# Mutating a minibinder against a haloacid dehalogenase-like hydrolase

The target is a haloacid dehalogenase-like hydrolase from Cyanophyceae, possibly one domain of a larger protein.

Target sequence: MNRVDRIIGVDFDNTIVSYDELMHELAVQHGWIDRETQKSKKVIRDSIRKLPDGDVEWQKLQALAYGCKMEKAHLIDGVKDFFQYCKQNNITTYIVSHKTEYANFDETQTNLREAALNWMQQNKFFEKEELGLSRDRVFFESTRTDKIERVKTLSCESFIDDLEETFQETSFPTHIQKILYDPHQQYIPKTDVTIINSWKEVNEYFFSTSL

Its site is largely helical and highly charged. Lys41, Arg45, Arg49 and Arg144 supply positive charge, while Asp53 and Asp55 form an acidic patch beside Pro52 and Val56. The binder is a helical, 94-residue protein that approaches mainly through helices 1 and 2 and the loop between them.

Starting binder: SREERLRELRREARKIRQMLKVLAGESEDEKEDYEYYKEWFLNFESASEEVKELLKEGLPEDEKEKKEYKKKLSSALEEYLEEVLEEEEEVEEQ

Folding the sequences together gives this model.
């Protein structure tokens, strides 16, 4: 069977953009982890949360990474190829993100949605000659429930997300193909979810192309 | 010491407020945050017994039961918070 989606939705944080390197560097700079700590969100978060007020320190680190330091976050390898292929084949893509305007414990008061849009512009998402994504195809929702309703309203046929929680919501439509992006191999399959560990594999899944 | 006790009570109040925010849907990583605070309270000897009992039940999978559970747990956390804030005030007045 040849899977040919016409509408694909994609999560943003830790799906399109990686904060692993940035969060690691920030945590090392604050003395919360050592330099040898694994560069993954889960490991860094769990290490910081061992501190007595580690839940606060973790949220401060998130505020920096998603906000005023976001220009240093990396576009994940293979994402650009995915969007270029979709553009070339007239496949509609949407970016749908659970992202508030401001972070808890953020003294800089940086608008997180603006930071995300600026990062996408920096990485040529909106350049016609590059990825050519329209800004009106990017959605920021304040809750997971609203994010899922957006995915439904946009008639996405597949959705790509790094968080198992997105697909475990009972409101998530059963007819939408669930692609769990799991680059650190943290998840064990328990549901009707396709687990993929790299964007090379995502591209192979959708396009049957060796990248 | 008095200062150490105040610091502990203030940390306790903050943990309660953060858990209330998680239950209200204000958390990006809701499942991970719920489990973190659940573990914290279950390992905190003086935490409210009502809160501990609700946490031992665990988060239901059914959406209707989950909503009712969150309401019960939030109510118990609010009562617990009031007790912590009252104790903080008493210690400050020593």
């Amino acid at each position: 069977m040849n899977r040919v989606d016409r509408i694909i939705g994609v999560d943003f944080d830790n799906t399109i953009v990686s904060y692993d390197e940035l969060m690691h560097e920030l945590a090392v700079q604050h003395g919360w982890i050592d330099r040898e700590t694994q560069k993954s969100k889960k490991v860094i978060r769990d290490s910081i949360r061992k501190l007595p007020d580690g839940d606060v320190e973790w949220q401060k680190l998130q505020a920096l990474a998603y906000g005023c330091k976001m220009e240093k976050a990396h576009l994940i390898d293979g994402v650009k190829d995915f969007f270029q292929y979709c553009k070339q084949n007239n496949i509609t893509t949407y970016i749908v993100s659970h992202k508030t305007e401001y972070a808890n414990f953020d003294e800089t008061q940086t608008n997180l949605r603006e930071a995300a849009l600026n990062w996408m512009q920096q990485n040529k998402f909106f350049e016609k000659e590059e990825l050519g994504l329209s800004r009106d195809r990017v959605f920021f929702e304040s809750t997971r429930t609203d994010k899922i309703e957006r995915v439904k309203t946009l008639s996405c046929e597949s959705f790509i997300d790094d968080l198992e929680e997105t697909f475990q919501e009972t409101s998530f439509p059963t007819h939408i193909q669930k692609i769990l992006y799991d680059p650190h191999q943290q998840y064990i399959p328990k549901t009707d979810v396709t687990i993929i560990n790299s964007w090379k594999e995502v591209n192979e899944y959708f396009f049957s192309t060796s990248l | 010491s008095r200062e150490e006790r105040l610091r502990e009570l203030r940390r306790e109040a903050r943990k309660i407020r953060q858990m209330l925010k998680v239950l209200a849907g204000e958390s990006e990583d809701e499942k991970e945050d719920y489990e973190y605070y659940k573990e914290w309270f279950l390992n905190f000897e003086s935490a409210s017994e009502e809160v501990k009992e609700l946490l031992k039940e665990g988060l239901p999978e059914d959406e209707k039961e989950k909503k009712e559970y969150k309401k019960k747990l939030s109510s118990a956390l609010e009562e617990y918070l009031e007790e912590v804030l009252e104790e903080e005030e008493e210690v400050e007045e020593q």

All structures and binding effects here are computed, not measured. Each trial mutates the template, meaning the best design so far. Mutated residues always belong to the binder, and their contact partners to the target.

1. Arg11Glu, Asp29Glu and Glu30Lys alter residues that form salt bridges with target Asp53, Lys41 and Arg144, respectively. In this variant, interaction is predicted to be strongly disfavoured. No reliable pose emerges, plausibly because the reversals at 11 and 30 turn attraction into repulsion.

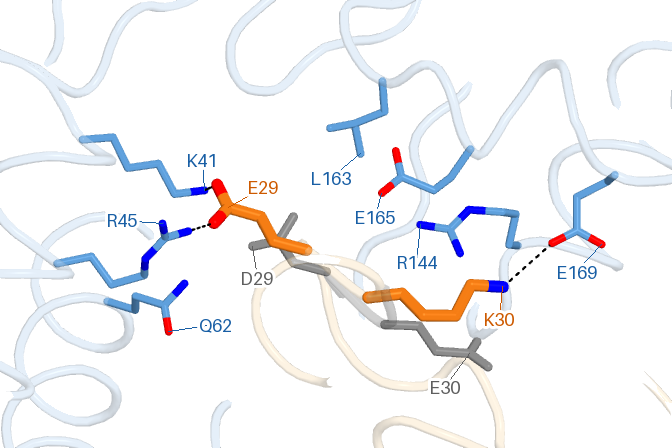
Asp29Glu and Glu30Lys near target Lys41 and Arg144, with old side chains gray, new ones orange and target residues blue. Each close-up shows one of several predicted models, with close polar atoms joined by dashes; the text counts only contacts that most of the models share.

2. Gln18Leu, Glu32Asp and Glu63Ser change contacts with target Gln59 and Phe105, Arg45, and Thr170, respectively. With these mutations, the modelled complex stays about as stable, and the template is kept. Leu18 loses the Gln59 hydrogen bond, while Asp32 adds a bridge to Arg49 but approaches Asp46, so gains and losses may cancel.

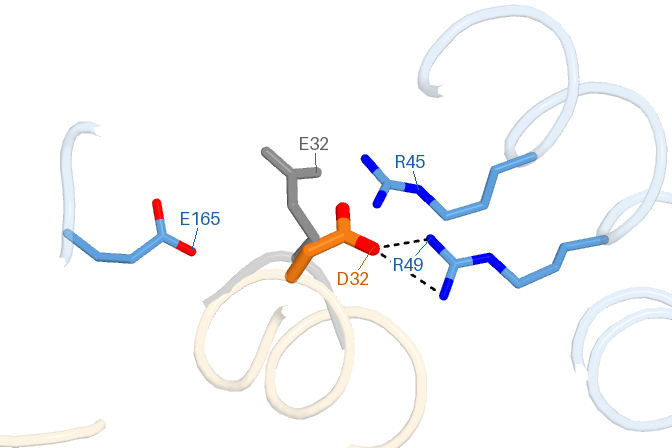
Glu32Asp beside target Arg45 and Arg49.

3. Lys15Tyr, Glu28Arg, Asp33Glu and Glu63His replace residues touching target Asp55, Tyr66, Arg49 and Thr170, respectively. The model expects binding to fall sharply. Arg28 finds Asp162, but Tyr15 only packs against Asp55, and binder Tyr37 loses its hydrogen bond there. Depriving that carboxylate of these partners probably contributes.

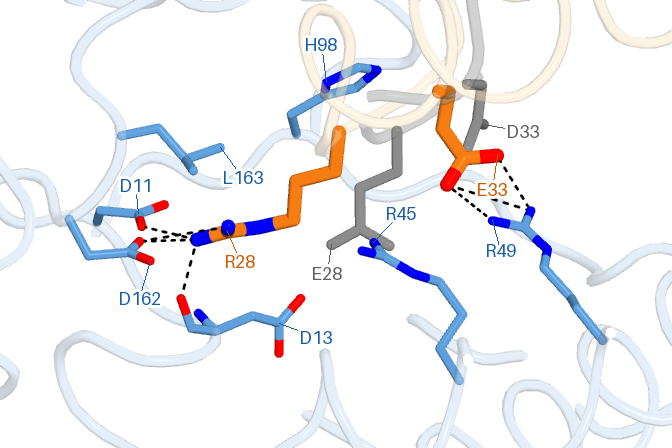
Glu28Arg and Asp33Glu with target Asp13, Arg49 and Asp162.

4. Arg11Tyr, Ser27Gln, Glu28Thr and Glu63Thr alter residues lying by target Asp53, His98, Tyr66 and Thr170, respectively. Predicted interaction is heavily disfavoured. The binder shifts and none of the new residues holds a stable contact, suggesting that too much anchoring has gone at once.

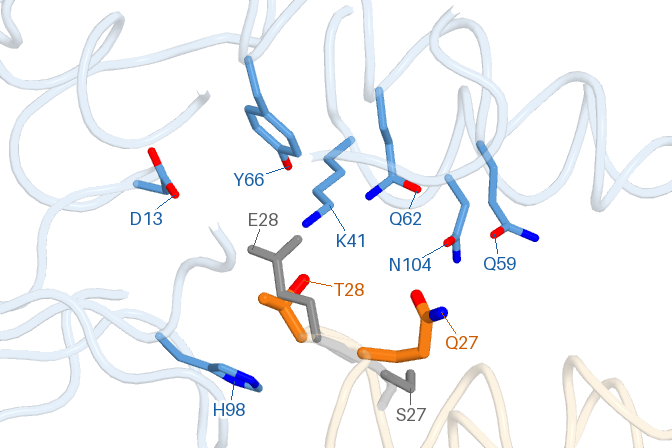
Glu28Thr and Ser27Gln near target Tyr66 and His98.

5. Glu32Asp and Glu63Ser, at the contacts with target Arg45 and Thr170, join Phe41Leu and Glu61Tyr, at positions without steady partners. Owing to these mutations, the modelled complex strengthens, and this becomes the template. Asp32 bridges both Arg45 and Arg49, and Ser63 removes a negative charge near target Glu169. Binder Glu28 gains a hydrogen bond to Gln62, and binder Trp40 meets Pro52. Trial 2 shared Asp32 and Ser63 without benefit, so the accompanying mutations seem to matter.

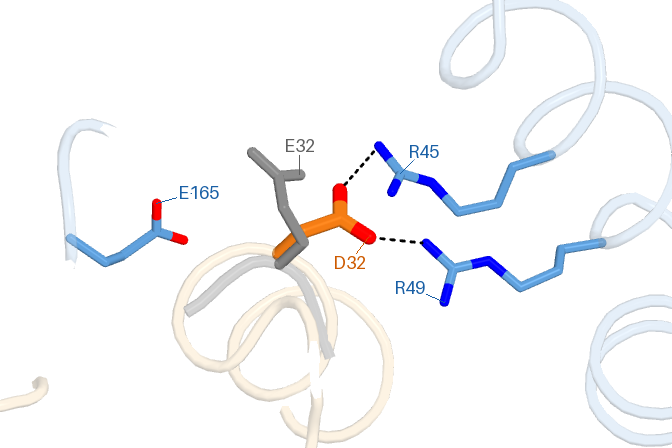
Glu32Asp with target Arg45, Arg49 and Glu165.

6. Lys15Val, Glu28Tyr and Glu30Gln replace salt-bridge partners of target Asp55, Lys41 and Arg144, while Ser75Lys lies off the interface. The model expects binding to fall. Tyr28 settles against Tyr66, His98 and Lys99, but Val15 disengages and Gln30 offers Arg144 only a hydrogen bond. The new packing apparently cannot repay the lost charge pairing.

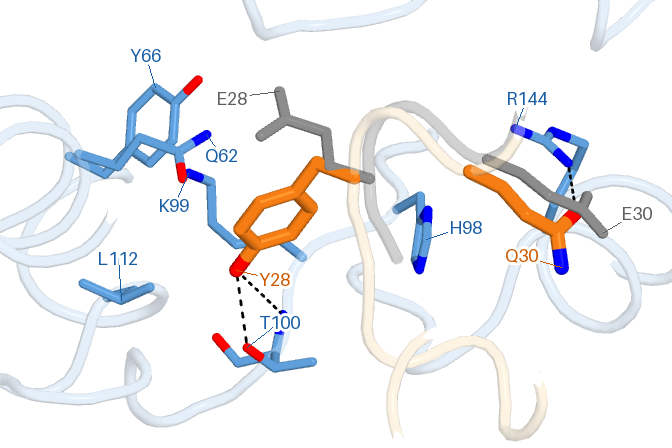
Glu28Tyr and Glu30Gln among target Tyr66, His98, Lys99 and Arg144.

7. Arg14Ala and Gln18Glu alter helix 1 where it meets the target's acidic patch and Gln59, while Asp29Glu and Asp32Glu lengthen acids facing Lys41, Arg45 and Arg49. Interaction is computed to be strongly disfavoured. Ala14 loses contact, Glu18 only grazes Asp55 and Gln59, and Glu32 drops Arg49. Making helix 1 more negative beside an acidic surface is a likely cost.

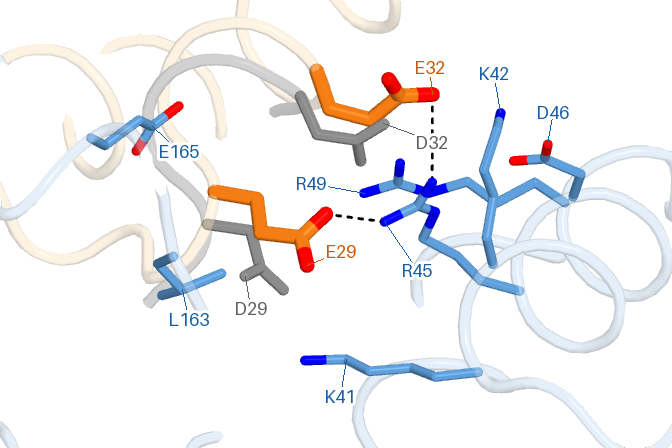
Asp32Glu and Asp29Glu facing target Lys41, Arg45 and Arg49.

8. Lys15Phe and Tyr37Trp replace partners of target Asp55, while Glu30Arg and Asp33Lys reverse charges paired with Arg144 and Arg49. With these changes, the predicted complex weakens greatly. Its pose is uncertain, but positive side chains facing arginines would probably be repelled.

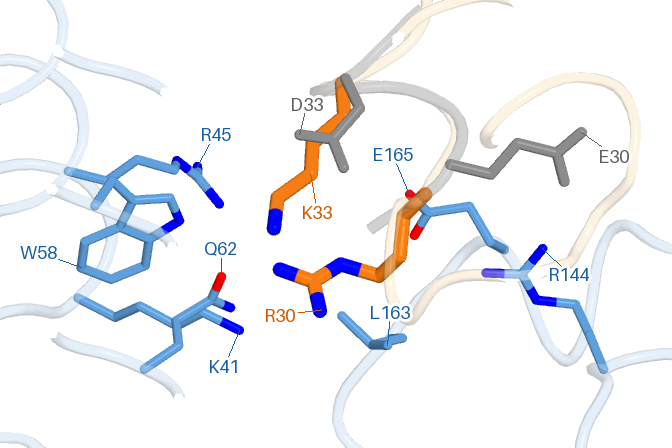
Glu30Arg and Asp33Lys laid onto the template's pose, near target Arg45 and Arg144.

9. Arg11Leu, Asp29Arg and Tyr36Asp change residues touching target Asp53, Lys41 and Arg45, and Arg49 and Asp55, respectively. The model expects binding to drop steeply. It cannot place the binder confidently. Leucine cannot form a salt bridge, and Arg29 would presumably face like charges.

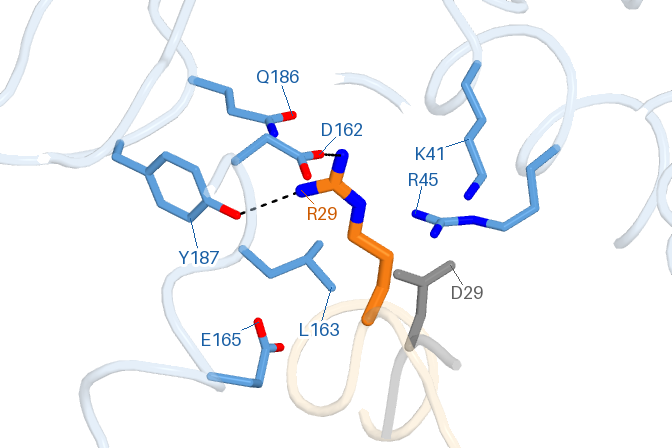
Asp29Arg near target Lys41 and Arg45.

10. Asp29Glu, Tyr37Arg and Ser63Ala alter partners of target Lys41 and Arg45, Asp55, and Thr170, respectively. In this variant, modelled interaction is strongly disfavoured. Glu29 keeps its bridges, and Arg37 pairs with Asp55 but sits near target Arg49. That repulsion may contribute, as may binder Arg11 letting go of Pro52 and Asp53.

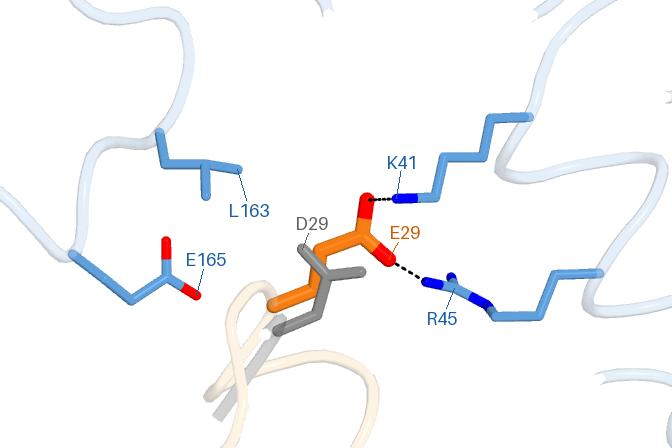
Asp29Glu beside target Lys41, Arg45 and Leu163.

11. Lys15Arg and Tyr37Asp change residues bonded to target Asp55, and Ser63Thr one resting on Thr170. Owing to this set, the computed complex weakens greatly. Arg15 and Thr63 preserve the old contacts, whereas Asp37 holds none. A short acid is probably a poor substitute for a ring that donates a hydrogen bond to a carboxylate.

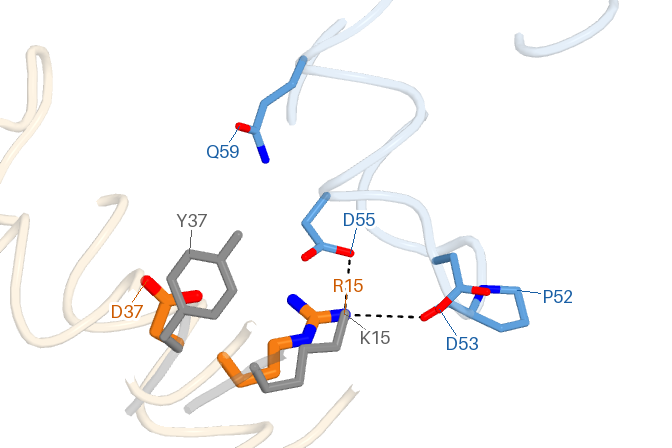
Lys15Arg and Tyr37Asp around target Pro52 and Asp55.

12. Gln18Leu, Trp40Tyr and Ser63Asn replace residues contacting target Gln59, Pro52 and Thr170, respectively. The model expects a large fall in binding. Leu18 reaches Phe105 and Asn63 bonds to Thr170 through its backbone, but neither Tyr40 nor binder Arg11 packs against Pro52. Uncovering that proline may be costly.

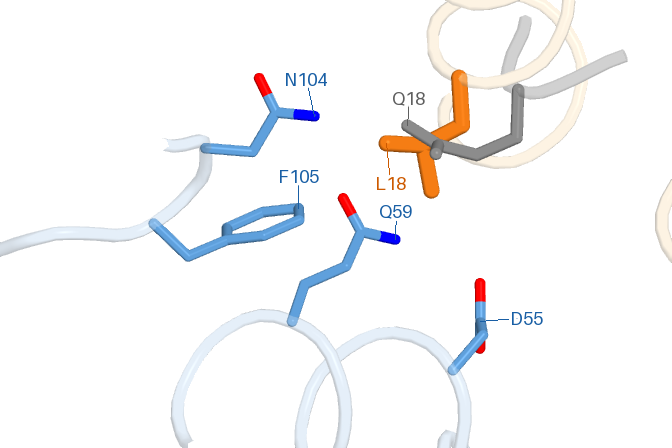
Gln18Leu near target Gln59 and Phe105.

13. Lys15Arg and Tyr37Phe alter partners of target Asp55, alongside Asp29Glu at the bridges to Lys41 and Arg45, and Glu30Ala at the bridge to Arg144. Interaction is predicted to be heavily disfavoured. Arg15 and Glu29 keep their salt bridges, but Ala30 scarcely reaches Arg144 and Phe37 packs without a hydrogen bond. The missing carboxylate and hydroxyl are both plausible causes.

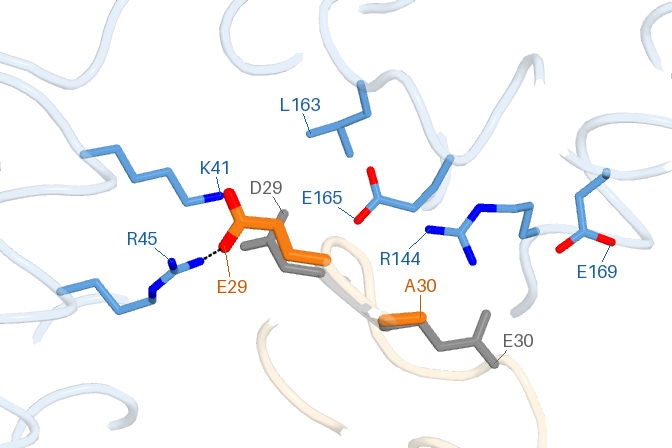
Asp29Glu and Glu30Ala with target Lys41, Arg45 and Arg144.

14. Asp29Ser and Glu30Trp replace the acids paired with target Lys41, Arg45 and Arg144, and Tyr36Thr the ring against Arg49 and Asp55. With these mutations, the modelled complex weakens severely. No dependable pose is found, perhaps because those acids help position the start of helix 2.

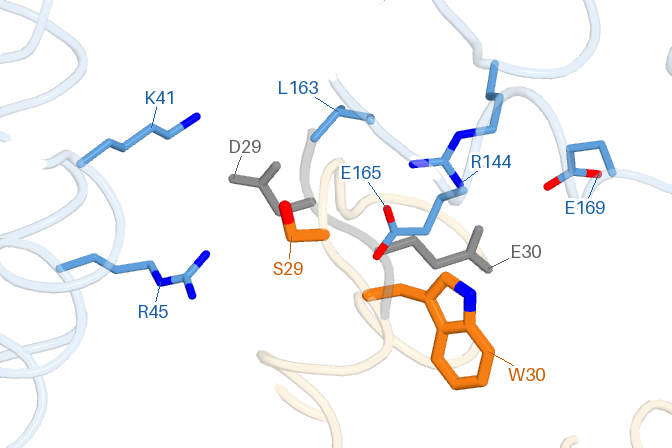
Asp29Ser and Glu30Trp near target Lys41 and Arg144.

15. Lys15Val, Glu28Gln and Tyr36His change residues whose partners include target Asp55, Tyr66 and Arg49, respectively. The model expects binding to fall sharply. Val15 disengages, Gln28 makes only glancing contacts, and His36 keeps Arg49 but not Asp55. Reduced support for Asp55 is again a likely factor.

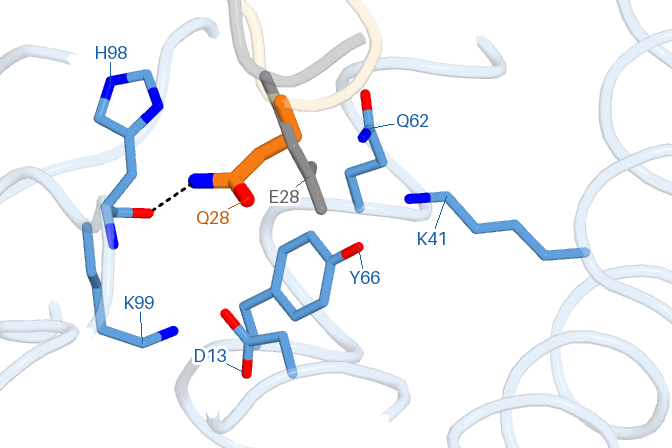
Glu28Gln among target Asp13, Lys41, Gln62 and Tyr66.

16. Arg14Val replaces a residue bridging target Asp53 and Asp55, Gln18Leu one bonded to Gln59, and Glu28Gln one paired with Lys41 but close to Asp13. In this variant, predicted interaction is favoured, and it becomes the template. Val14 retains the packing against Val56, Leu18 lies against Asp55 and Gln59, and Gln28 touches only lightly. Binder Arg11 gains a hydrogen bond to the Pro52 backbone, and binder Lys21 meets Asn104. Nonpolar packing and relief of repulsion may cooperate, though Leu18 and Gln28 each appeared earlier in poorer variants.

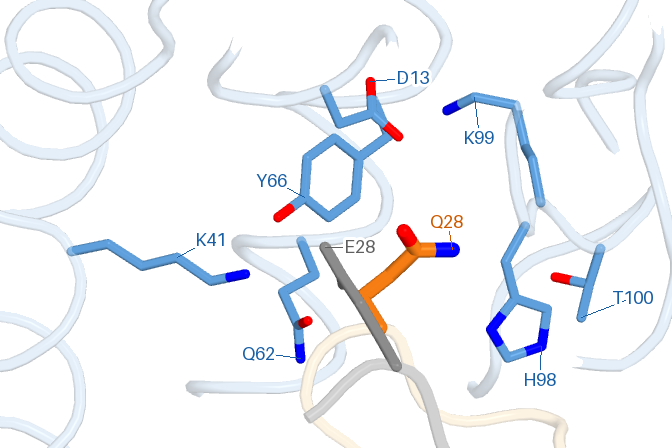
Glu28Gln with target Asp13, Tyr66, His98 and Thr100.

The best design is that of trial 16, carrying Arg14Val, Gln18Leu, Glu28Gln, Glu32Asp, Phe41Leu, Glu61Tyr and Glu63Ser. It is predicted to bind far better than the start, with a confidently modelled interface.

Final binder: SREERLRELRREAVKIRLMLKVLAGESQDEKDDYEYYKEWLLNFESASEEVKELLKEGLPYDSKEKKEYKKKLSSALEEYLEEVLEEEEEVEEQ

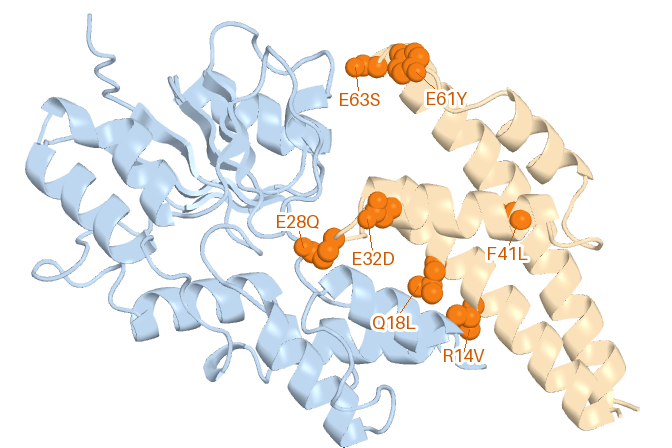
The final complex, with the target pale blue, the binder pale orange and side chains that differ from the start as orange spheres.

The predictions favour a binder that matches this target's charges patch by patch, although mutations always came in groups and no single effect is isolated. In the loop and helix 2, binder Asp29, Glu30, Asp32 and Asp33 supply acids for target Lys41, Arg144, Arg45 and Arg49, respectively. On helix 1, binder Arg11 and Lys15 supply positive charges for target Asp53 and Asp55. Tyrosines suit binder positions 36, packing against Arg49, and 37, donating a hydrogen bond to Asp55.

Around that core, the favoured combination has aliphatic side chains at binder positions 14 and 18, and neutral ones at 28 and 63, where the original glutamates lay near target acids. The predictions argue against reversing or removing the core charges, replacing either tyrosine, or uncovering target Pro52. Even conservative swaps deserve caution: every variant containing Asp29Glu or Lys15Arg is predicted to bind far worse, including those in which these residues keep their salt bridges.